The target was the bacterial ribonuclease P protein component: MKFETLKRKSDFSRVIKEGSCKRDKYLTLYIFKKAETFGLVRIGLGVSKKIGGAVLRNRIKRVLREALRKVEIKSYNNLDILILVKLDIVTASFLEIKNKLEYSLNSFLTGQL

The starting antibody Fv, with heavy (H:) and light (L:) chains each numbered sequentially, was: VH: QVQLQHSGGGLEQPGGSLRISCAASGFTVRDYYMSWVRQAPGKGLQWVSTIRGKDGKTHYADSVRGRFTVSRDTSKNMVYLQMNSLRVEDTALYYCVKMDNDNDFWGQGTLVTVSS VL: DIQMTQSPATLSVSPGETVTLSCRASQSIERYLAWYRHKAGQAPMILVSGASFRASGAPARFSGSGYGTEFTLTITSLQSEDFAVYYCLQYKKYPWTFGQGTKVEVK

The predicted pose of the binder on its target:
Amino acid sequence: MKFETLKRKSDFSRVIKEGSCKRDKYLTLYIFKKAETFGLVRIGLGVSKKIGGAVLRNRIKRVLREALRKVEIKSYNNLDILILVKLDIVTASFLEIKNKLEYSLNSFLTGQL
Amino acid sequence: QVQLQHSGGGLEQPGGSLRISCAASGFTVRDYYMSWVRQAPGKGLQWVSTIRGKDGKTHYADSVRGRFTVSRDTSKNMVYLQMNSLRVEDTALYYCVKMDNDNDFWGQGTLVTVSS
Amino acid sequence: DIQMTQSPATLSVSPGETVTLSCRASQSIERYLAWYRHKAGQAPMILVSGASFRASGAPARFSGSGYGTEFTLTITSLQSEDFAVYYCLQYKKYPWTFGQGTKVEVK
Repeated sequence: MKFETLKRKSDFSRVIKEGSCKRDKYLTLYIFKKAETFGLVRIGLGVSKKIGGAVLRNRIKRVLREALRKVEIKSYNNLDILILVKLDIVTASFLEIKNKLEYSLNSFLTGQL
Repeated sequence: QVQLQHSGGGLEQPGGSLRISCAASGFTVRDYYMSWVRQAPGKGLQWVSTIRGKDGKTHYADSVRGRFTVSRDTSKNMVYLQMNSLRVEDTALYYCVKMDNDNDFWGQGTLVTVSS
Repeated sequence: DIQMTQSPATLSVSPGETVTLSCRASQSIERYLAWYRHKAGQAPMILVSGASFRASGAPARFSGSGYGTEFTLTITSLQSEDFAVYYCLQYKKYPWTFGQGTKVEVK
């Protein structure tokens, strides 16, 4: 899917406070549906220094962005998404990450658990 | 550390009422779906009810709809199941379950016995 | 309501074997299926959610697959703790429904 970078601190705070949360083995997702009917999906990535050094963290961000580009969402919405990475991410394949992201986003969009 | 502490089980007569409780620690009930699942003696698992912690929206199995009420108290971090018009078929071990998108956490359960 | 049918009802096997358990839904539940292991005297433990996503606490020997109406759980190299009852749960549509269970017992 196409998306932009989520940049503002106030937007991060709103997504955490007002958004829905989806948690799995590798990721925590906060998803906020904006009222406007126009706009691209915006995504923020959080990779803690606890996971590893800068080279590893940047590689994880690159893998996440590529996985997100391959995600197909069932309905297009004006979304702000914050993705926080857990330590176990280092054990995940690219396909596992892509499938979990797709499942979590589509479950949110259809009102599933 | 996530914990679910059960209370309120026991013996009741058919037609009676009982309230069972689940005290949560290590997480905030408001942030999760909370479910009741039961197992009658010698039987399989049966989903009973789910409450959405964020807004309190509820769902029920057909066999308990209109008789059971699930609720939560977010200030006390508690989940409740009010069981009215009890039947012998409601005899079971009742589990409180913290639902997650990937995982869940089950309490040890509380026994409810309905007999004359 | 969506009916979940598990097969076989009972499976007698030796430790170290690989087994496959089946779960069928009466209508499409897409991938909204979970697998549970229930050992006597313990609370149920989730193994798989979303048909194929192994739960974070579940051993790597468990794998799930399926979409729509037909689902399987594969257990490679059975351990002593795997002799238990296994349940599938559909959570696509309320009311959520469990299958009747498959008992895996030592031969």

Every structure and outcome here came from a model's prediction, and none from an experiment.

## Variant 1

H:K54R changed a CDR-H2 lysine that hydrogen-bonded to the backbone of target Gly19. Its predicted effect was to weaken binding greatly against the reference, at this point the starting design. The arginine hydrogen-bonded to the Glu18 and Gly19 backbones, and H:Asn101 reached Ser104, but these gains did not explain the decline.

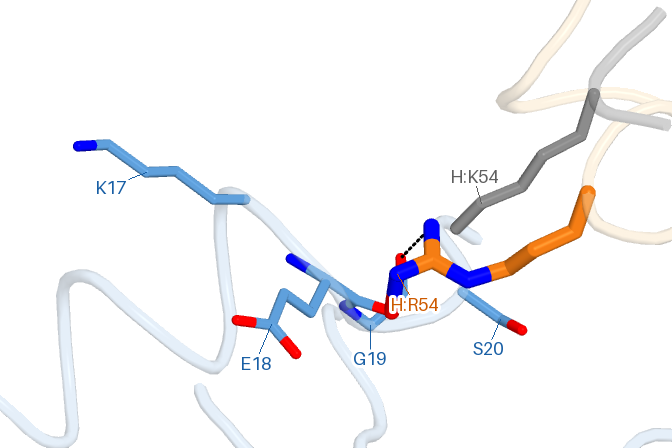
H:K54R near target Glu18 and Gly19, with the old side chain gray, the new one orange and target residues blue. In every panel, a dashed line is a polar contact in that particular model; the text follows the consensus of the predictions, so the two can differ.

## Variant 2

L:G50Y replaced a CDR-L2 glycine that grazed target Tyr103, and L:W96L a CDR-L3 tryptophan resting on Leu113. Carrying both, the modelled complex appeared far less stable than the reference. No reliable pose emerged. Crowding at Tyr103 or reduced cover for Leu113 could have been responsible.

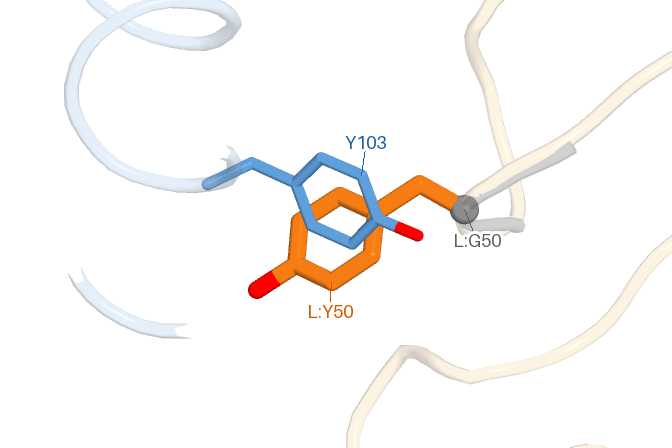
L:G50Y beside target Tyr103, overlaid on the reference pose.

## Variant 3

H:Y33A trimmed a CDR-H1 ring lying against target Leu113. H:N101D charged a CDR-H3 residue that contacted Lys22 and hydrogen-bonded to the Arg23 backbone. Together they gave a predicted affinity that was roughly conserved.

The alanine still touched Leu113, while the aspartate formed a salt bridge with Lys22 and met Tyr103 and Leu113. The backbone bond disappeared, as did the bond from L:Tyr32 to Ser107, so gains and losses may have cancelled. The reference stayed unchanged.

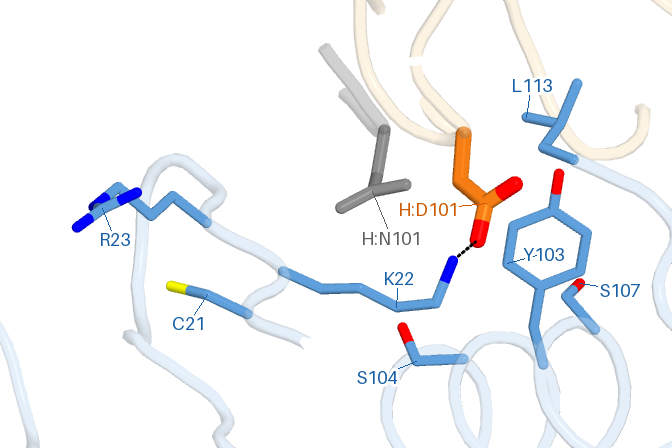
H:N101D among target Lys22, Arg23, Tyr103 and Leu113.

## Variant 4

With L:S56L, at a CDR-L2 serine that only brushed target Lys25, the modelled complex seemed more loosely bound. Leucine made no closer contact, and H:Asn101 lost its bond to the Arg23 backbone. The change probably left a hydrophobic group exposed beside a charged loop.

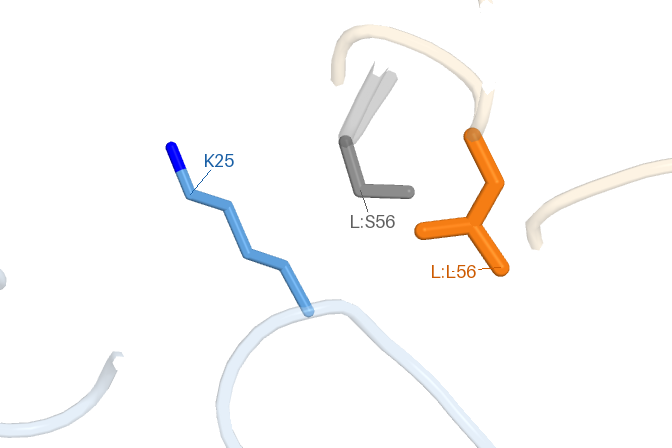
L:S56L beside target Lys25.

## Variant 5

L:F53Y added a hydroxyl to the CDR-L2 ring lying across target Asn99, Lys100 and Tyr103. It was predicted to be highly unfavorable for binding. The model could not place the binder with confidence, suggesting that this helical surface lacked room or a partner for the hydroxyl.

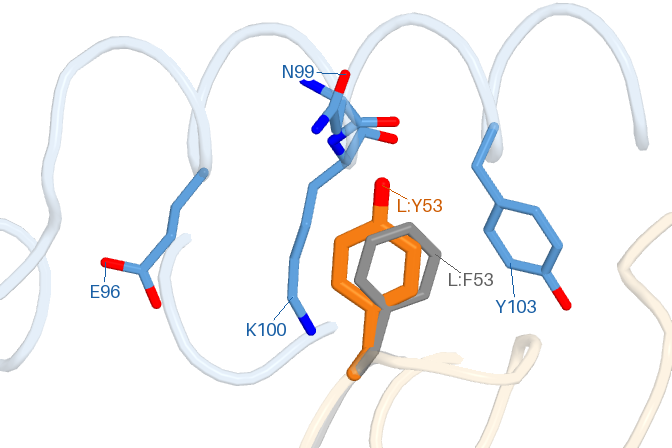
L:F53Y near target Asn99, Lys100 and Tyr103, overlaid on the reference pose.

## Variant 6

H:Y32D changed a CDR-H1 tyrosine that skimmed target Arg23. L:Y32R replaced a CDR-L1 tyrosine that lay against Tyr103 and Gln112 and hydrogen-bonded to Ser107. The predicted consequence was severely weakened binding, with no dependable pose. The light-chain ring had more contacts to lose, but this pair alone could not show which change mattered.

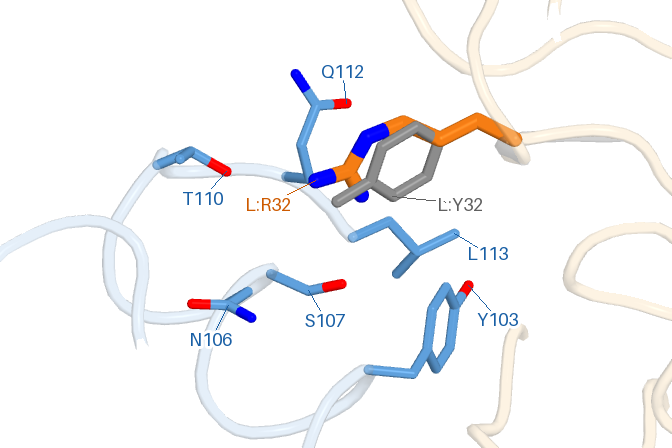
L:Y32R near target Tyr103, Ser107 and Gln112, overlaid on the reference pose.

## Variant 7

H:K54W put a bulky ring in place of the lysine bonded to the target's Gly19 backbone. Its computed effect was to weaken binding sharply, and the binder found no convincing position. Taken with the arginine result, this suggested a site intolerant of larger side chains.

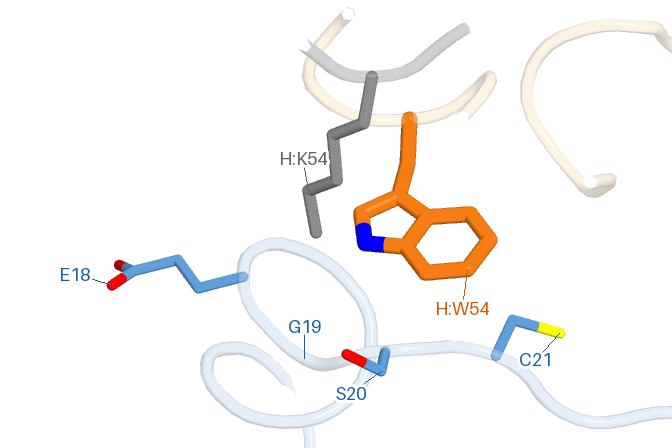
H:K54W near target Glu18, Gly19 and Ser20.

## Variant 8

H:Y32D now stood alone, replacing the tyrosine at the edge of target Arg23. The modelled complex appeared more stable and became the new reference.

The aspartate formed a salt bridge with Arg23, and H:Arg52 gained a hydrogen bond to the Gly111 backbone, although H:Asp102 lost its salt bridge with Lys100. Turning a marginal contact into a charge pair likely drove the gain. The result also implicated L:Y32R in variant 6.

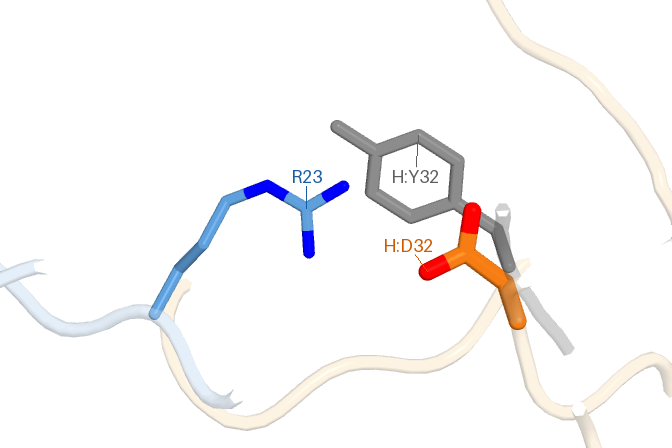
H:Y32D beside target Arg23.

## Variant 9

H:M99Y replaced a CDR-H3 methionine touching target Leu113. H:D102Y replaced an aspartate that lay against Asp24 and shared a backbone-to-backbone hydrogen bond with Arg23. Introduced together, they gave a badly compromised predicted affinity. No trustworthy pose remained, perhaps because the added rings overfilled the space around this short loop.

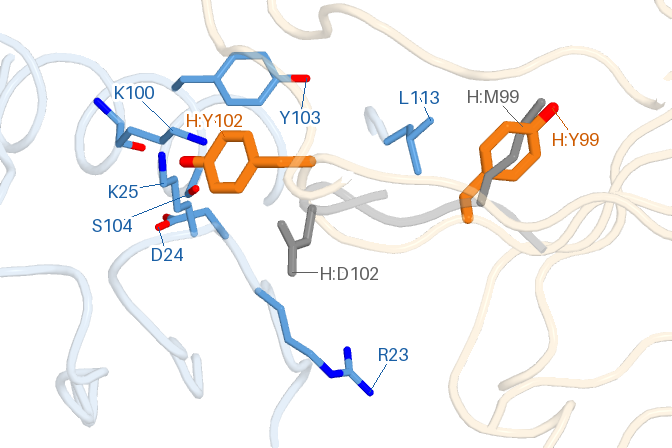
H:M99Y and H:D102Y near target Arg23, Asp24 and Leu113, overlaid on the reference pose.

## Variant 10

H:Y33Q removed a ring that contacted target Leu113 and now hydrogen-bonded to the Gly111 backbone. H:K54V removed the lysine bonded to Gly19. With both, the modelled complex seemed more loosely bound.

Each new side chain made only glancing contact, and L:Trp96 left Leu113, although H:Asp100 gained a bond to the Arg23 backbone. A looser fit at both sites was a plausible cause, but neither change was isolated.

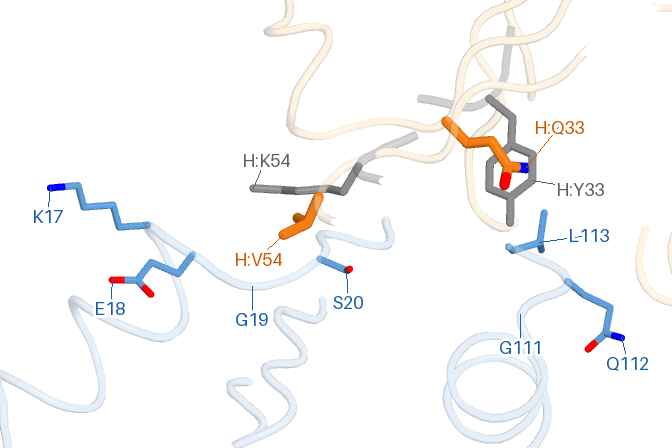
H:Y33Q and H:K54V near target Gly19, Gly111, Gln112 and Leu113.

## Variant 11

H:D32E lengthened the acid paired with target Arg23. L:Y91W enlarged a CDR-L3 tyrosine that hydrogen-bonded to Tyr103 and touched Leu113. The pair was predicted to be strongly unfavorable for binding and yielded no credible pose. Glutamate kept the charge, making the bulkier, hydroxyl-free tryptophan the likelier cause, though this was not tested separately.

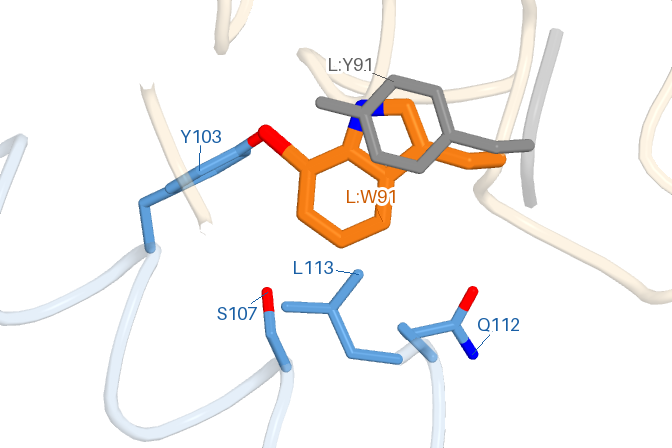
L:Y91W near target Tyr103, Gln112 and Leu113.

## Variant 12

H:Y33H and H:M99V shrank residues that lay against target Leu113, the tyrosine also bonding to the Gly111 backbone. The predicted consequence was strengthened binding, and both changes entered the reference.

Histidine stayed against Leu113, while valine scarcely reached it. H:Asp100 settled on Arg23 and bonded to its backbone, and L:Tyr32 lay against Ser107 instead of hydrogen-bonding to it. H:Lys54 lost its Gly19 bond, and L:Trp96 left Leu113. The smaller pair may have let the loops seat better, but similar shifts in variant 10 meant that contacts alone did not explain the gain.

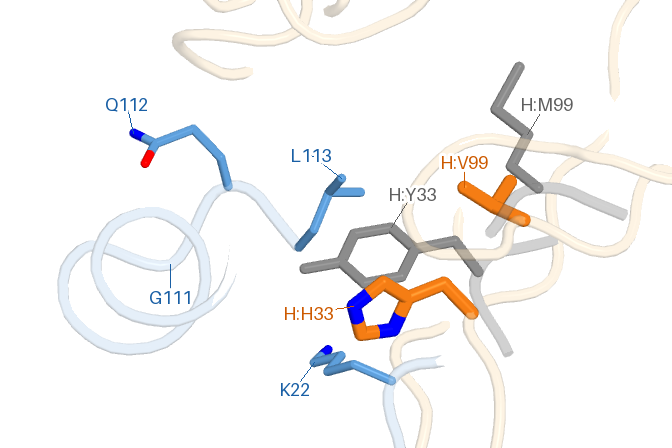
H:Y33H and H:M99V near target Lys22, Gly111 and Leu113.

## Variant 13

H:R52M replaced the CDR-H2 arginine that hydrogen-bonded to the backbone of target Gly111. Its predicted effect was to weaken binding. Methionine hardly touched Gly111, H:Asp100 let go of Arg23, and L:Tyr32 lost a bond to Gln112, although H:Asp102 gained one to the Lys25 backbone. The target's C-terminal tail probably needed a hydrogen-bond donor here, which methionine could not supply.

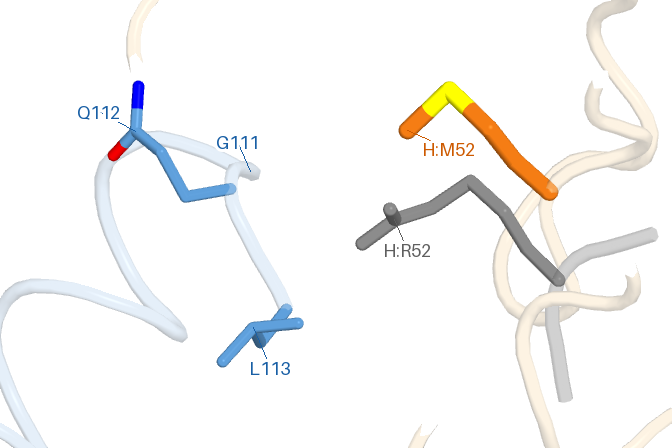
H:R52M near target Gly111, Gln112 and Leu113.

## Variant 14

L:Y32V removed the ring that spanned target Tyr103, Ser107 and Gln112 and hydrogen-bonded to Gln112. L:S56N changed a serine now resting on Lys25. Carrying both, the modelled complex appeared much less stable and had no well-defined pose. Valine was probably too short to bridge helix and tail, though the asparagine could also have contributed.

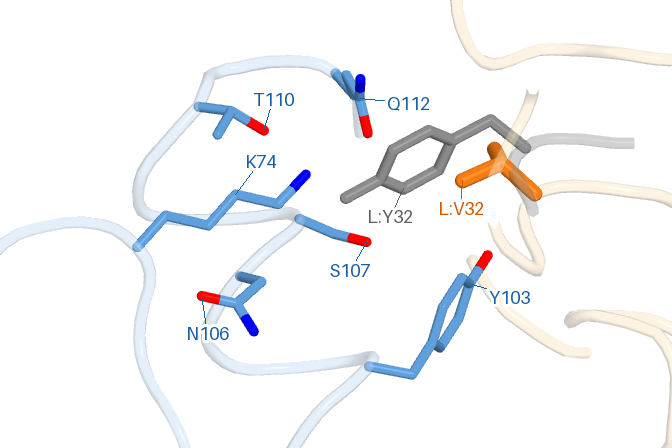
L:Y32V near target Tyr103, Ser107 and Gln112.

## Variant 15

L:Y32M put a flexible chain in place of that same tyrosine, and L:G50Y added a ring where glycine grazed target Tyr103. Together they gave a severely compromised predicted affinity, with the binder's placement uncertain. Methionine offered neither ring nor hydroxyl, and the new tyrosine may have crowded Tyr103. Either could have been enough.

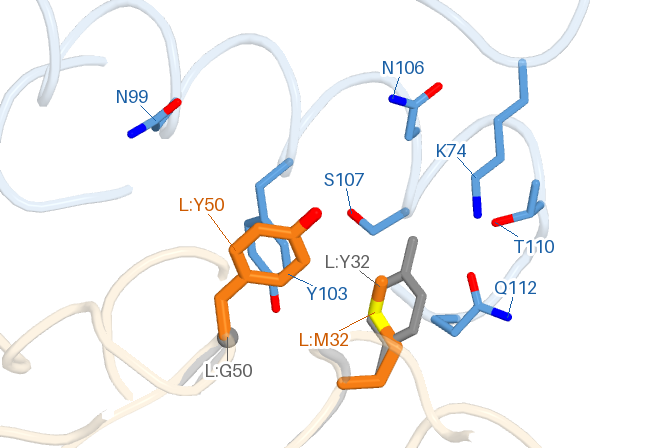
L:Y32M and L:G50Y near target Tyr103, Ser107 and Gln112, overlaid on the reference pose.

## Variant 16

H:D102E lengthened an acid that sat against the like-charged target Asp24 and had regained its salt bridge with Lys100. L:F53N replaced the ring covering Asn99, Lys100 and Tyr103. With both, the modelled complex seemed far more loosely bound.

Glutamate reproduced the aspartate's contacts, whereas asparagine only skimmed Lys100 and Tyr103. Lost aromatic packing was therefore the likelier cause, consistent with a site that closely fitted phenylalanine.

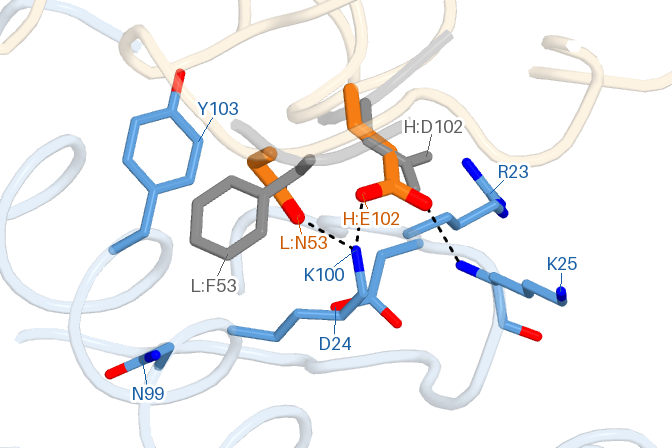
H:D102E and L:F53N near target Asp24, Asn99, Lys100 and Tyr103.

## Variant 17

H:D100S changed the CDR-H3 aspartate that lay on target Arg23 and bonded to its backbone. L:Y91V replaced the tyrosine that bonded to Tyr103 and touched Leu113. The pair was predicted to be very unfavorable for binding.

Serine barely reached Arg23, and valine kept only the Leu113 contact. H:Asn101 left Lys22, and L:Tyr32 lost its Gln112 bond. Fresh contacts from H:Arg52 and L:Trp96 to Leu113 apparently could not offset the missing polar anchors.

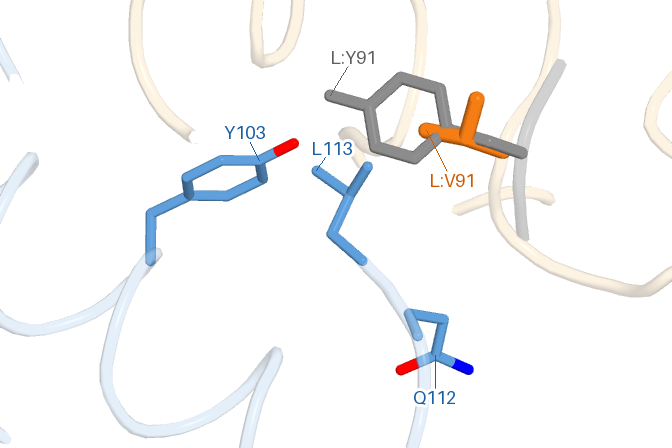
L:Y91V near target Tyr103, Gln112 and Leu113.

## Variant 18

L:K92R changed a CDR-L3 lysine whose backbone hydrogen-bonded to target Gln112. The predicted consequence was weakened binding. That bond survived, as it did not involve the side chain, but the bond from L:Tyr32 to Gln112 was lost. The bulkier arginine may have disturbed this neighboring contact.

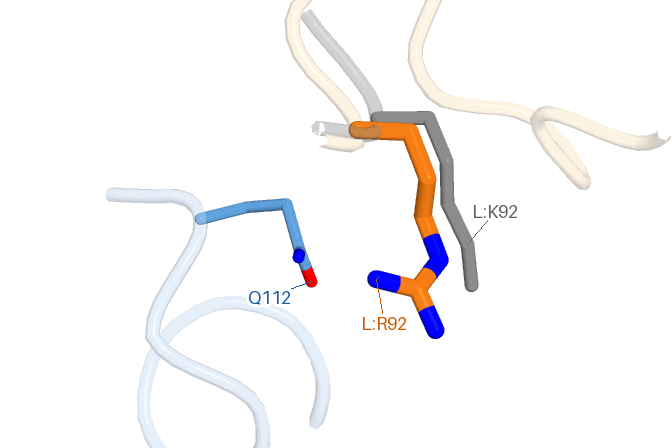
L:K92R beside target Gln112.

## The final design

The best design was variant 12, carrying H:Y32D, H:Y33H and H:M99V: VH: QVQLQHSGGGLEQPGGSLRISCAASGFTVRDDHMSWVRQAPGKGLQWVSTIRGKDGKTHYADSVRGRFTVSRDTSKNMVYLQMNSLRVEDTALYYCVKVDNDNDFWGQGTLVTVSS VL: DIQMTQSPATLSVSPGETVTLSCRASQSIERYLAWYRHKAGQAPMILVSGASFRASGAPARFSGSGYGTEFTLTITSLQSEDFAVYYCLQYKKYPWTFGQGTKVEVK

It was predicted to bind far better than the starting design, with moderate confidence in the modelled interface.

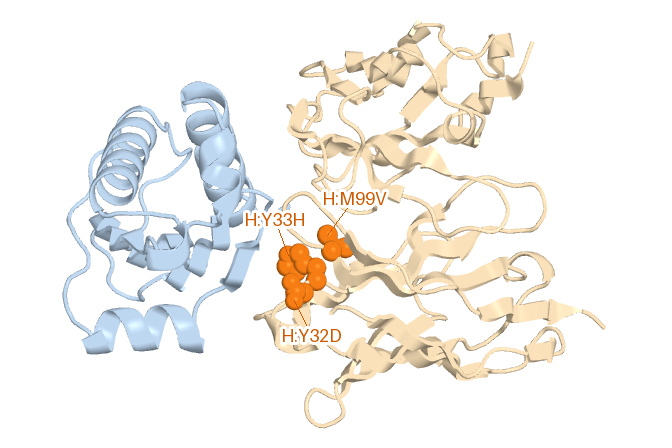
The whole final complex, with the target pale blue, the binder pale orange and the changed side chains as orange spheres.

## What the target favored

Along the target's Tyr103 helix, the predictions favored the existing aromatics: L:Phe53 across Asn99, Lys100 and Tyr103, L:Tyr32 bridging to Gln112, and L:Tyr91 hydrogen-bonding to Tyr103. Every variant altering one fared far worse, though only L:F53Y was tested alone.

At the basic Lys22–Arg23 strand, they favored short acidic or polar side chains, most clearly H:Asp32, supported by H:Asp100 and H:Asn101. At the C-terminal tail, they favored a donor for the Gly111 backbone, H:Arg52, and the smaller H:His33 and H:Val99, as a pair, beside Leu113.

They disfavored larger side chains at H:Lys54 and L:Lys92, leucine at L:Ser56 and, on paired evidence only, new rings at L:Gly50 or in CDR-H3. Even conservative-looking changes lowered predicted binding, and extra hydrogen bonds were no guarantee of a gain.